The target was transcription elongation factor GreA from Chloroflexota, possibly a single domain of it: MTTRLTQEGYDNLRAELDDLILVRRPEISIKLQETSEGKDFEDNPEMEAVRLEQSFVEGRIKELNAVLANAEIIKSKPQFSKVDLGATITVREEDGSTSQFLLVSPAEANPLIDKISYQSPFGKALLGKAVGDTVIVNAPDGDFRVEILKIE

The starting nanobody (numbered sequentially, not by an antibody scheme) was: EVQLQASGGGLVQAGGSLRLSCAASGRTSSIVMMAWFRQAPGKEREFVTAIKVISGSTSYTDSVKGRFTISRDNAKNTVYLEMNSLKPEDTAVYYCATATKPSDYTRSRRSLYDYWGQGTQVTVSS

The two are predicted to dock like this:
């Protein structure tokens, strides 16, 4: 399955993959050795926490390898007439407040820093829309309406 | 659990300035967003501004944009609201609030905020 990425998106995921392989994986190996070294008790919550971290790191490595191996890098656009991958979208909410989001691939999504997936409910609702459009978003915590103010 | 203590309110003449603060204690590492809401007499509590902890990105309701500034002190788990060019319409009890769960969509919905301070009174005389 091909994953659409901008060049910047590809580079960011490669950097994450490199960090996981070259930094995090060796750190976890050291932590596993340190939490088990010289201990005789069966219940080792420190070691169990490190093994959980290992599982997350190895799972993410597998995911990133698959995404990057099947990536389709789309050409960057200097200007956007409609919302598409790589666009920064400014919206106005019903209460008058404004918010800004970068539309990214699912692998790059991070709501803590306003990166939304083009496959999320919000991303799907915005995709293909133009400045001035009003969009109704069906979200798990309730429906809401936004107006697109700017696409860059 | 997170506890919030808001302070800095008071009486000020129109055109004046105030600085509110909200100190967070408890499980502050779980906080992902901090906000100010206000409630004028006879009105429902309304969104004023929010800041995301990690990105630092801010959002403001239209009526305060350009006059109010939200900021956060990295060292003290404290959020501030600088209020300038105050108008009698800004008279309200100001509440700080925090969210501990991420959301993709909105900052202004009250249901996103799971911890609330006691509030501090701001009165702007004409």
């Amino acid at each position: 399955m091909t994953t659409r990425l901008t060049q910047e998106g590809y580079d960011n995921l490669r950097a994450e993959l490199d960090d996981l392989i070259l930094v995090r994986r060796p750190e976890i190996s050291i932590k596993l050795q340190e939490t088990s070294e010289g201990k005789d008790f069966e219940d080792n919550p420190e070691m169990e926490a490190v093994r959980l971290e290992q599982s997350f790191v190895e799972g993410r490595i597998k995911e990133l390898n698959a995404v990057l191996a099947n990536a389709e890098i789309i050409k960057s656009k200097p200007q956007f007439s409609k919302v598409d991958l790589g666009a920064t979208i400014t919206v106005r909410e019903e209460d008058g407040s404004t918010s800004q989001f970068l539309l990214v691939s699912p692998a790059e999504a991070n709501p803590l820093i306003d990166k939304i997936s083009y496959q999320s409910p919000f991303g799907k609702a915005l995709l293909g829309k133009a400045v001035g459009d009003t969009v109704i978003v069906n979200a798990p915590d309730g429906d809401f309406r936004v107006e697109i103010l700017k696409i860059e | 659990e997170v506890q919030l203590q808001a302070s800095g309110g008071g009486l000020v003449q129109a055109g004046g300035s105030l600085r509110l603060s909200c100190a967070a204690s408890g499980r502050t590492s779980s906080i992902v967003m901090m906000a100010w809401f206000r409630q004028a007499p006879g009105k429902e509590r309304e969104f004023v501004t929010a800041i995301k902890v990690i990105s630092g990105s801010t959002s403001y309701t239209d009526s305060v944009k350009g006059r109010f500034t939200i900021s956060r002190d990295n060292a003290k788990n404290t959020v501030y609201l600088e209020m300038n060019s105050l108008k009698p319409e800004d008279t309200a009890v100001y509440y700080c609030a925090t969210a501990t769960k991420p959301s993709d969509y909105t900052r202004s919905r009250r249901s996103l905020y799971d911890y609330w301070g006691q509030g501090t009174q701001v009165t702007v005389s004409s």

All structures and effects on binding described here were computed, not measured.

The first step made S57N in CDR2, where Ser57 hydrogen-bonded to GreA's Asp114. Predicted binding was essentially unchanged, and the parent was kept. Asn57 only grazed Asp114, while the nanobody's Lys65 gained a hydrogen bond to target Thr98, which may have offset the loss.

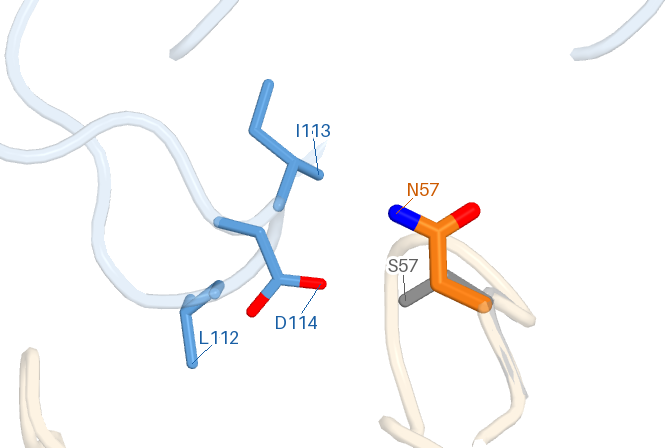
S57N near target Leu112, Ile113 and Asp114, with the old binder laid onto the new pose (old side chain gray, new one orange, target residues blue). Here and below, any dashes link polar atoms that lie close in one sampled model; a bond that most other predictions lack is treated as absent in the text.

S57R/T106D changed the same serine along with Thr106 in CDR3, which rested against target Glu93. The pair was predicted to impair binding and was dropped. The variant could not be placed reliably on GreA. An aspartate beside Glu93 would plausibly be repelled, although this step did not separate the two substitutions.

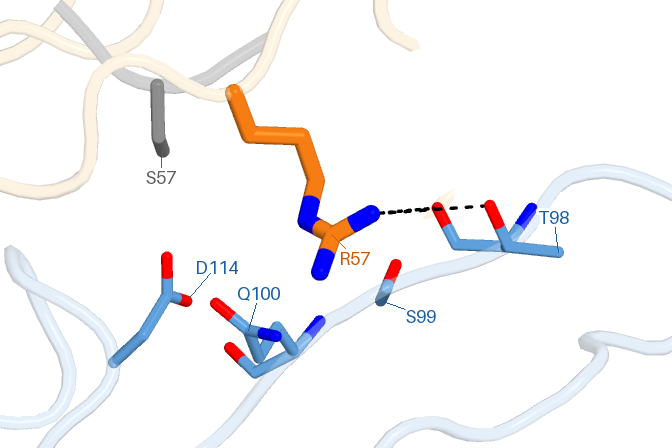
S57R with target Thr98, Ser99, Gln100 and Asp114.

S55N/R109Q replaced Ser55 in CDR2, which touched target Ile113, and Arg109 in CDR3, which held target Asp141 by a salt bridge and a hydrogen bond to its backbone. Predicted binding was reduced, so the parent stayed. No dependable complex emerged, but glutamine cannot form a salt bridge, and the missing charge may have contributed.

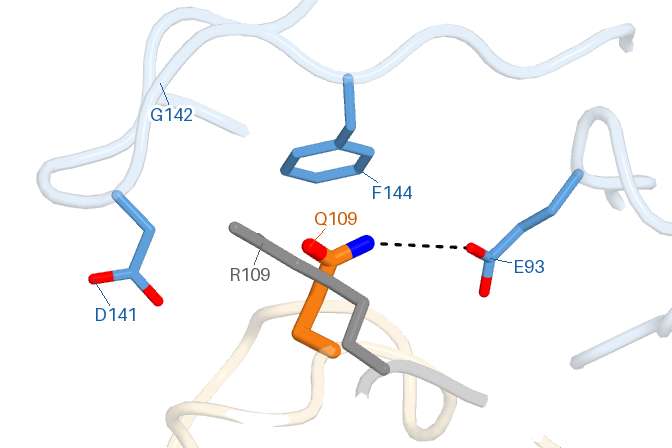
R109Q with target Glu93, Asp141, Gly142 and Phe144.

T106S removed a methyl group from the threonine lying against target Glu93. This was computed to be favorable, and the variant became the parent. Ser106 hydrogen-bonded to Glu93, and the nanobody's Ser111 gained a hydrogen bond to target Asp141. The smaller side chain probably had more freedom to turn its hydroxyl toward the carboxylate.

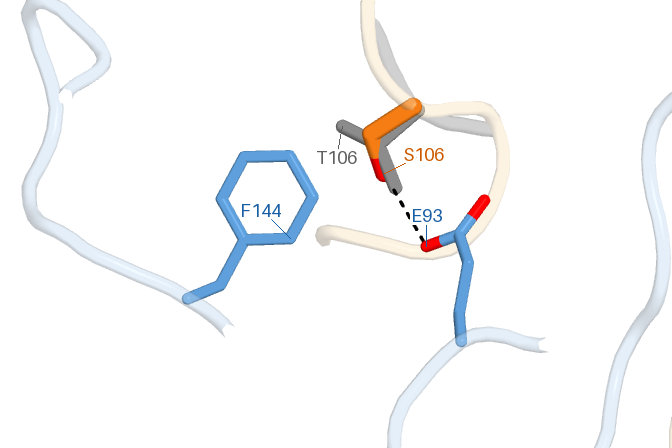
T106S beside target Glu93 and Phe144.

Next came S57E/Y105G/S108D. Ser57 hydrogen-bonded to target Asp114, and Ser108 in CDR3 to target Glu93 and Asp95. Tyr105, also in CDR3, lay against GreA's Phe122, Ala139, Pro140 and Phe144 and hydrogen-bonded to Asp141. Predicted binding was greatly reduced, and none of the substitutions was kept. The binding mode was uncertain, but two explanations seemed likely: glycine left a hydrophobic patch uncovered, and the new carboxylates faced acidic residues.

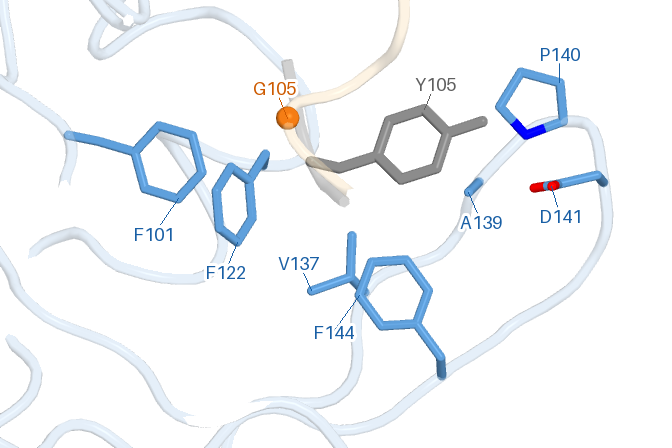
Y105G, with the variant laid onto the parent's pose, among target residues including Phe122, Ala139, Pro140 and Phe144.

S57R was then tried alone, again replacing the hydroxyl that bonded to target Asp114. It was computed to be unfavorable and was not carried forward. Arg57 nevertheless formed a salt bridge with Asp114 and a hydrogen bond to the backbone of target Gln100, and the nanobody's Arg107 gained contact with target Ser99. These gains did not explain the outcome. The nanobody's Lys52 lost its packing against Asp114, so the arginine may have crowded an existing partner of that residue.

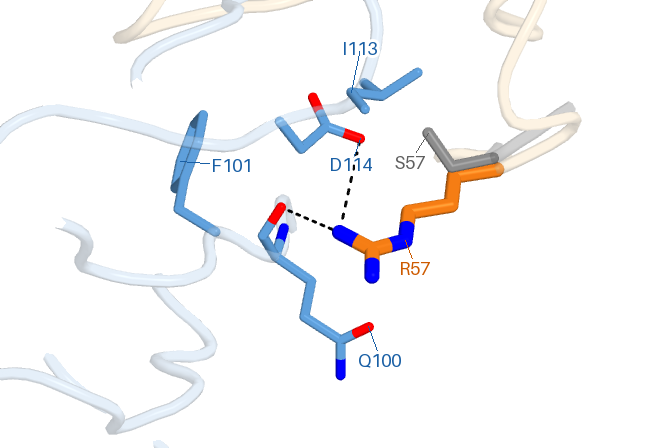
S57R with target Gln100, Phe101, Ile113 and Asp114.

S55L/Y105F/R109Y altered the serine next to target Ile113, the tyrosine on the hydrophobic patch, and Arg109. In this parent the arginine paired with target Asp141, bonded to the backbone there and at Gly142, and touched Phe144. The combination was predicted to impair binding severely and was discarded. It gave no trustworthy structure. Both CDR3 substitutions removed groups that had engaged Asp141, a possible cause, though the bulkier Leu55 could also have mattered.

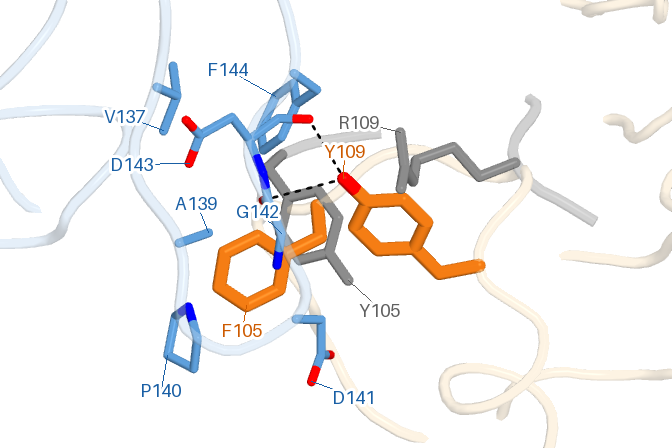
Y105F and R109Y with target Val137 and the stretch from Ala139 to Phe144.

In D104H/R109K, lysine took the place of that arginine, and histidine replaced Asp104 in CDR3, which only brushed GreA's Phe101, Pro111, Ile116, Ser120 and Phe122. Predicted binding was sharply reduced, leaving the parent in place. With no reliable model of the complex, the cause remained open. Lysine kept the charge but may not have reproduced arginine's spread of hydrogen bonds, or histidine may have disturbed the loop.

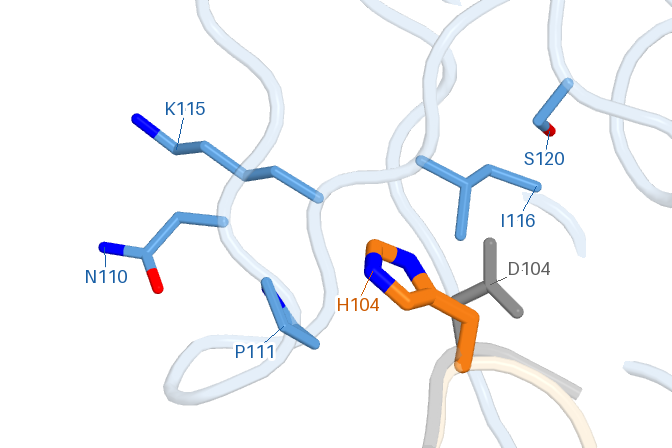
D104H with target Asn110, Pro111, Lys115, Ile116 and Ser120.

S55A/S57H/S103N exchanged three serines: Ser55 against target Ile113, Ser57 bonded to target Asp114, and Ser103 in CDR3, in faint contact with target Pro111. Predicted binding was improved, and all three substitutions entered the parent. His57 kept a hydrogen bond to Asp114 and added packing against Ile113 and Asp114. Ala55 still touched Ile113, and Asn103 remained peripheral. The histidine ring seemed to suit a site offering both a nonpolar surface and a hydrogen-bond acceptor, but its contribution was not isolated.

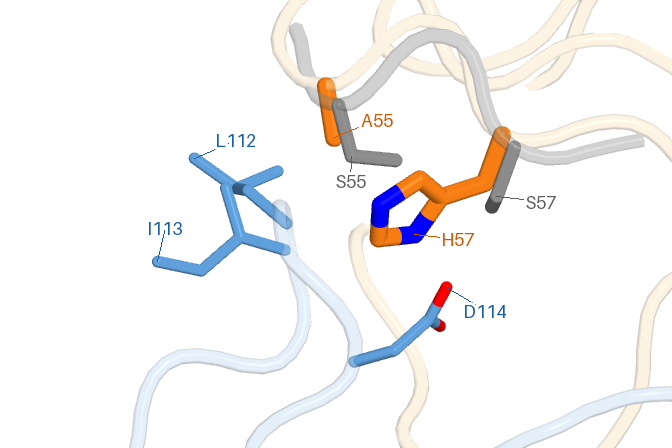
S55A and S57H beside target Leu112, Ile113 and Asp114.

I54E/N103S/R107E restored the serine near target Pro111 and introduced two glutamates. One replaced Ile54 in CDR2, which leaned on target Leu112, and the other Arg107 in CDR3, a salt-bridge partner of target Asp114. The step was computed to be highly unfavorable and was rejected. The variant found no well-defined position on GreA. Putting a charge against leucine and turning an ion pair into a repulsion were both plausible costs.

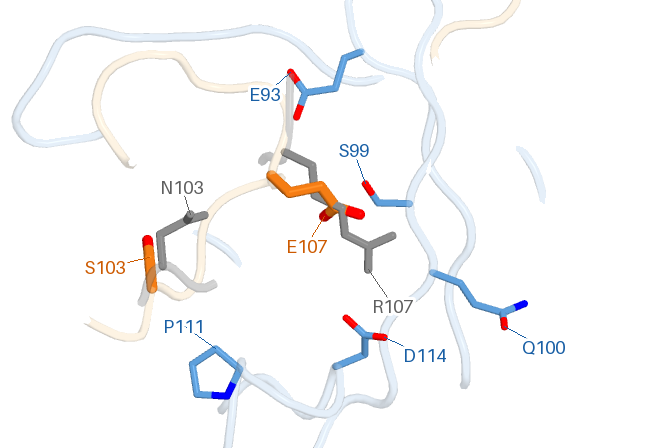
R107E and N103S with target Glu93, Ser99, Gln100, Pro111 and Asp114.

P102I/R107Y also gave up Arg107's salt bridge to target Asp114, and replaced Pro102 in CDR3, which sat against target Pro111 and Leu112. Together they were predicted to improve binding, giving a new parent. Ile102 kept the proline's contacts. Tyr107 packed against GreA's Ser99, Phe101 and Asp114, hydrogen-bonded to Asp114, and reached Glu93 through its own backbone. The nanobody's Tyr105 and Arg109 gained packing against target Asp141, while His57 and Asp104 lost theirs against target Asp114 and Ile116, respectively. Tyrosine may have helped by covering more surface while still satisfying Asp114, though Ile102 could have shared the credit.

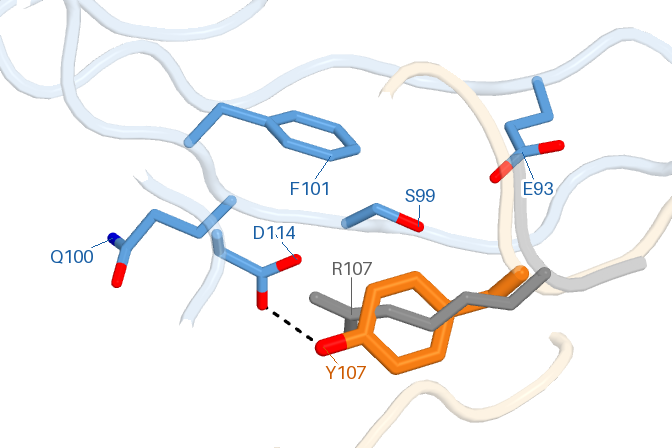
R107Y with target Glu93, Ser99, Gln100, Phe101 and Asp114.

S59A/D104V/R109Y changed Ser59 in CDR2, which hydrogen-bonded to GreA's Ser99 and the backbone of Thr98. It also replaced Asp104, now against target Pro111, and Arg109, still paired with target Asp141. Predicted binding was much reduced, and the parent was retained. Ala59 and Val104 made only glancing contacts. Tyr109 stayed against target Phe144 and bonded to Glu94 and the backbone of Arg145, but the salt bridge was gone. Although the nanobody's Ile54 and Tyr105 gained packing, Ile102 lost its own, and framework Tyr60 lost a backbone hydrogen bond with target Thr98. The scattered changes suggested a shifted interface whose new contacts did not make up for the old ones.

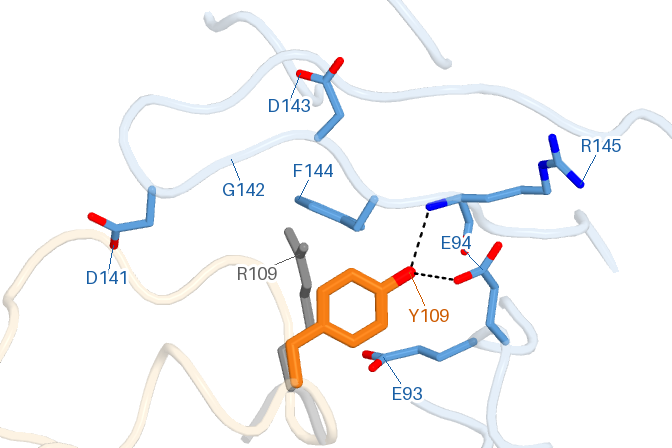
R109Y with target Glu93, Glu94 and the stretch from Asp141 to Arg145.

S59G alone removed the side chain bonded to target Thr98 and Ser99. It was predicted to impair binding and was not adopted. Gly59 scarcely reached Thr98 and made neither hydrogen bond. This pointed to a useful role for the serine hydroxyl, although glycine's flexibility might have added to the cost.

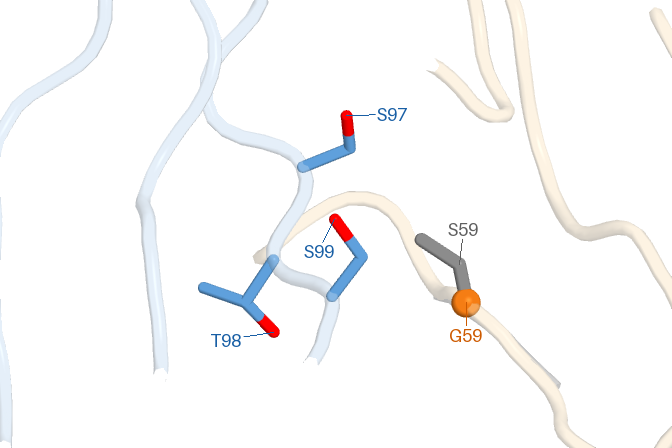
S59G beside target Ser97, Thr98 and Ser99.

Y107D replaced the tyrosine that covered target Ser99 and Phe101 and bonded to Glu93 and Asp114. The substitution was computed to be strongly unfavorable, so the parent stood. The complex could not be modelled with confidence. Aspartate probably gave up the ring's packing while bringing a negative charge near two target acids, consistent with the earlier variant containing R107E.

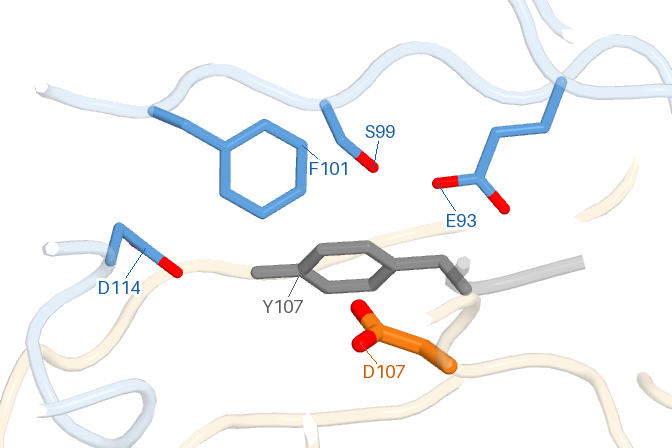
Y107D with target Glu93, Ser99, Phe101 and Asp114.

S106Y put an aromatic ring in place of the serine hydrogen-bonded to target Glu93. Predicted binding was greatly reduced, and serine was kept. No convincing arrangement was found for this variant. Since serine had also outperformed threonine, the site probably had little room to spare.

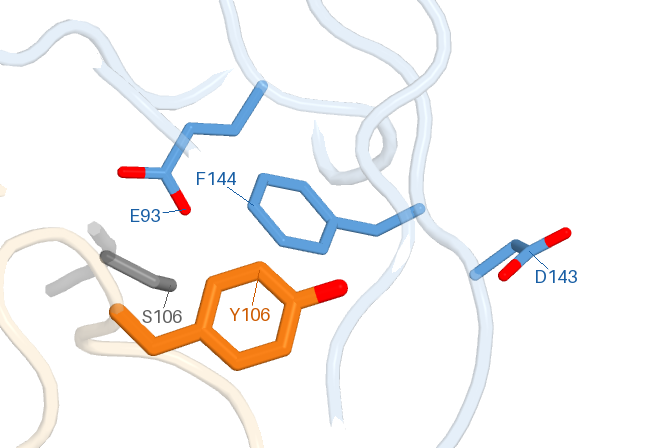
S106Y with target Glu93, Asp143 and Phe144.

The best design overall carried S55A/S57H/P102I/S103N/T106S/R107Y. Its predicted binding was greatly improved over the start, and its interface was modelled with moderate confidence.

Its sequence was: EVQLQASGGGLVQAGGSLRLSCAASGRTSSIVMMAWFRQAPGKEREFVTAIKVIAGHTSYTDSVKGRFTISRDNAKNTVYLEMNSLKPEDTAVYYCATATKINDYSYSRRSLYDYWGQGTQVTVSS

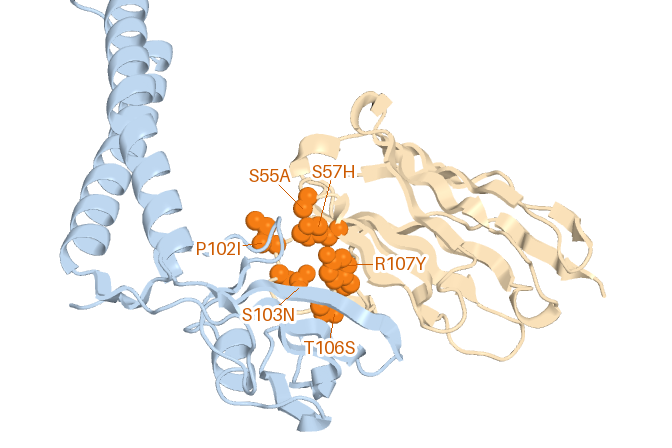
The whole final complex, with GreA pale blue, the nanobody pale orange and the side chains that differ from the start as orange spheres.

Overall, the predictions favored a CDR3 that combined aromatic packing with hydrogen bonds to GreA's acidic residues. That meant Tyr105 on the target patch around Phe122 and Phe144, Tyr107 across target Phe101 and Asp114, small serines at 106 and 108 facing target Glu93, and Arg109 at target Asp141. The case for Tyr105, Ser108 and Arg109 rested on modelled contacts and combined substitutions, since none was changed alone.

Elsewhere, the favored design met GreA's Pro111, Leu112 and Ile113 with nonpolar Val32, Ile54, Ala55 and Ile102. It placed Lys52 and His57 at target Asp114, and the Ser59 hydroxyl at target Thr98 and Ser99. The predictions disfavored arginine at binder position 57, loss of the hydroxyl at 59 and bulk at 106, as well as every variant that replaced Arg109 or added a carboxylate to the surface facing this acidic site.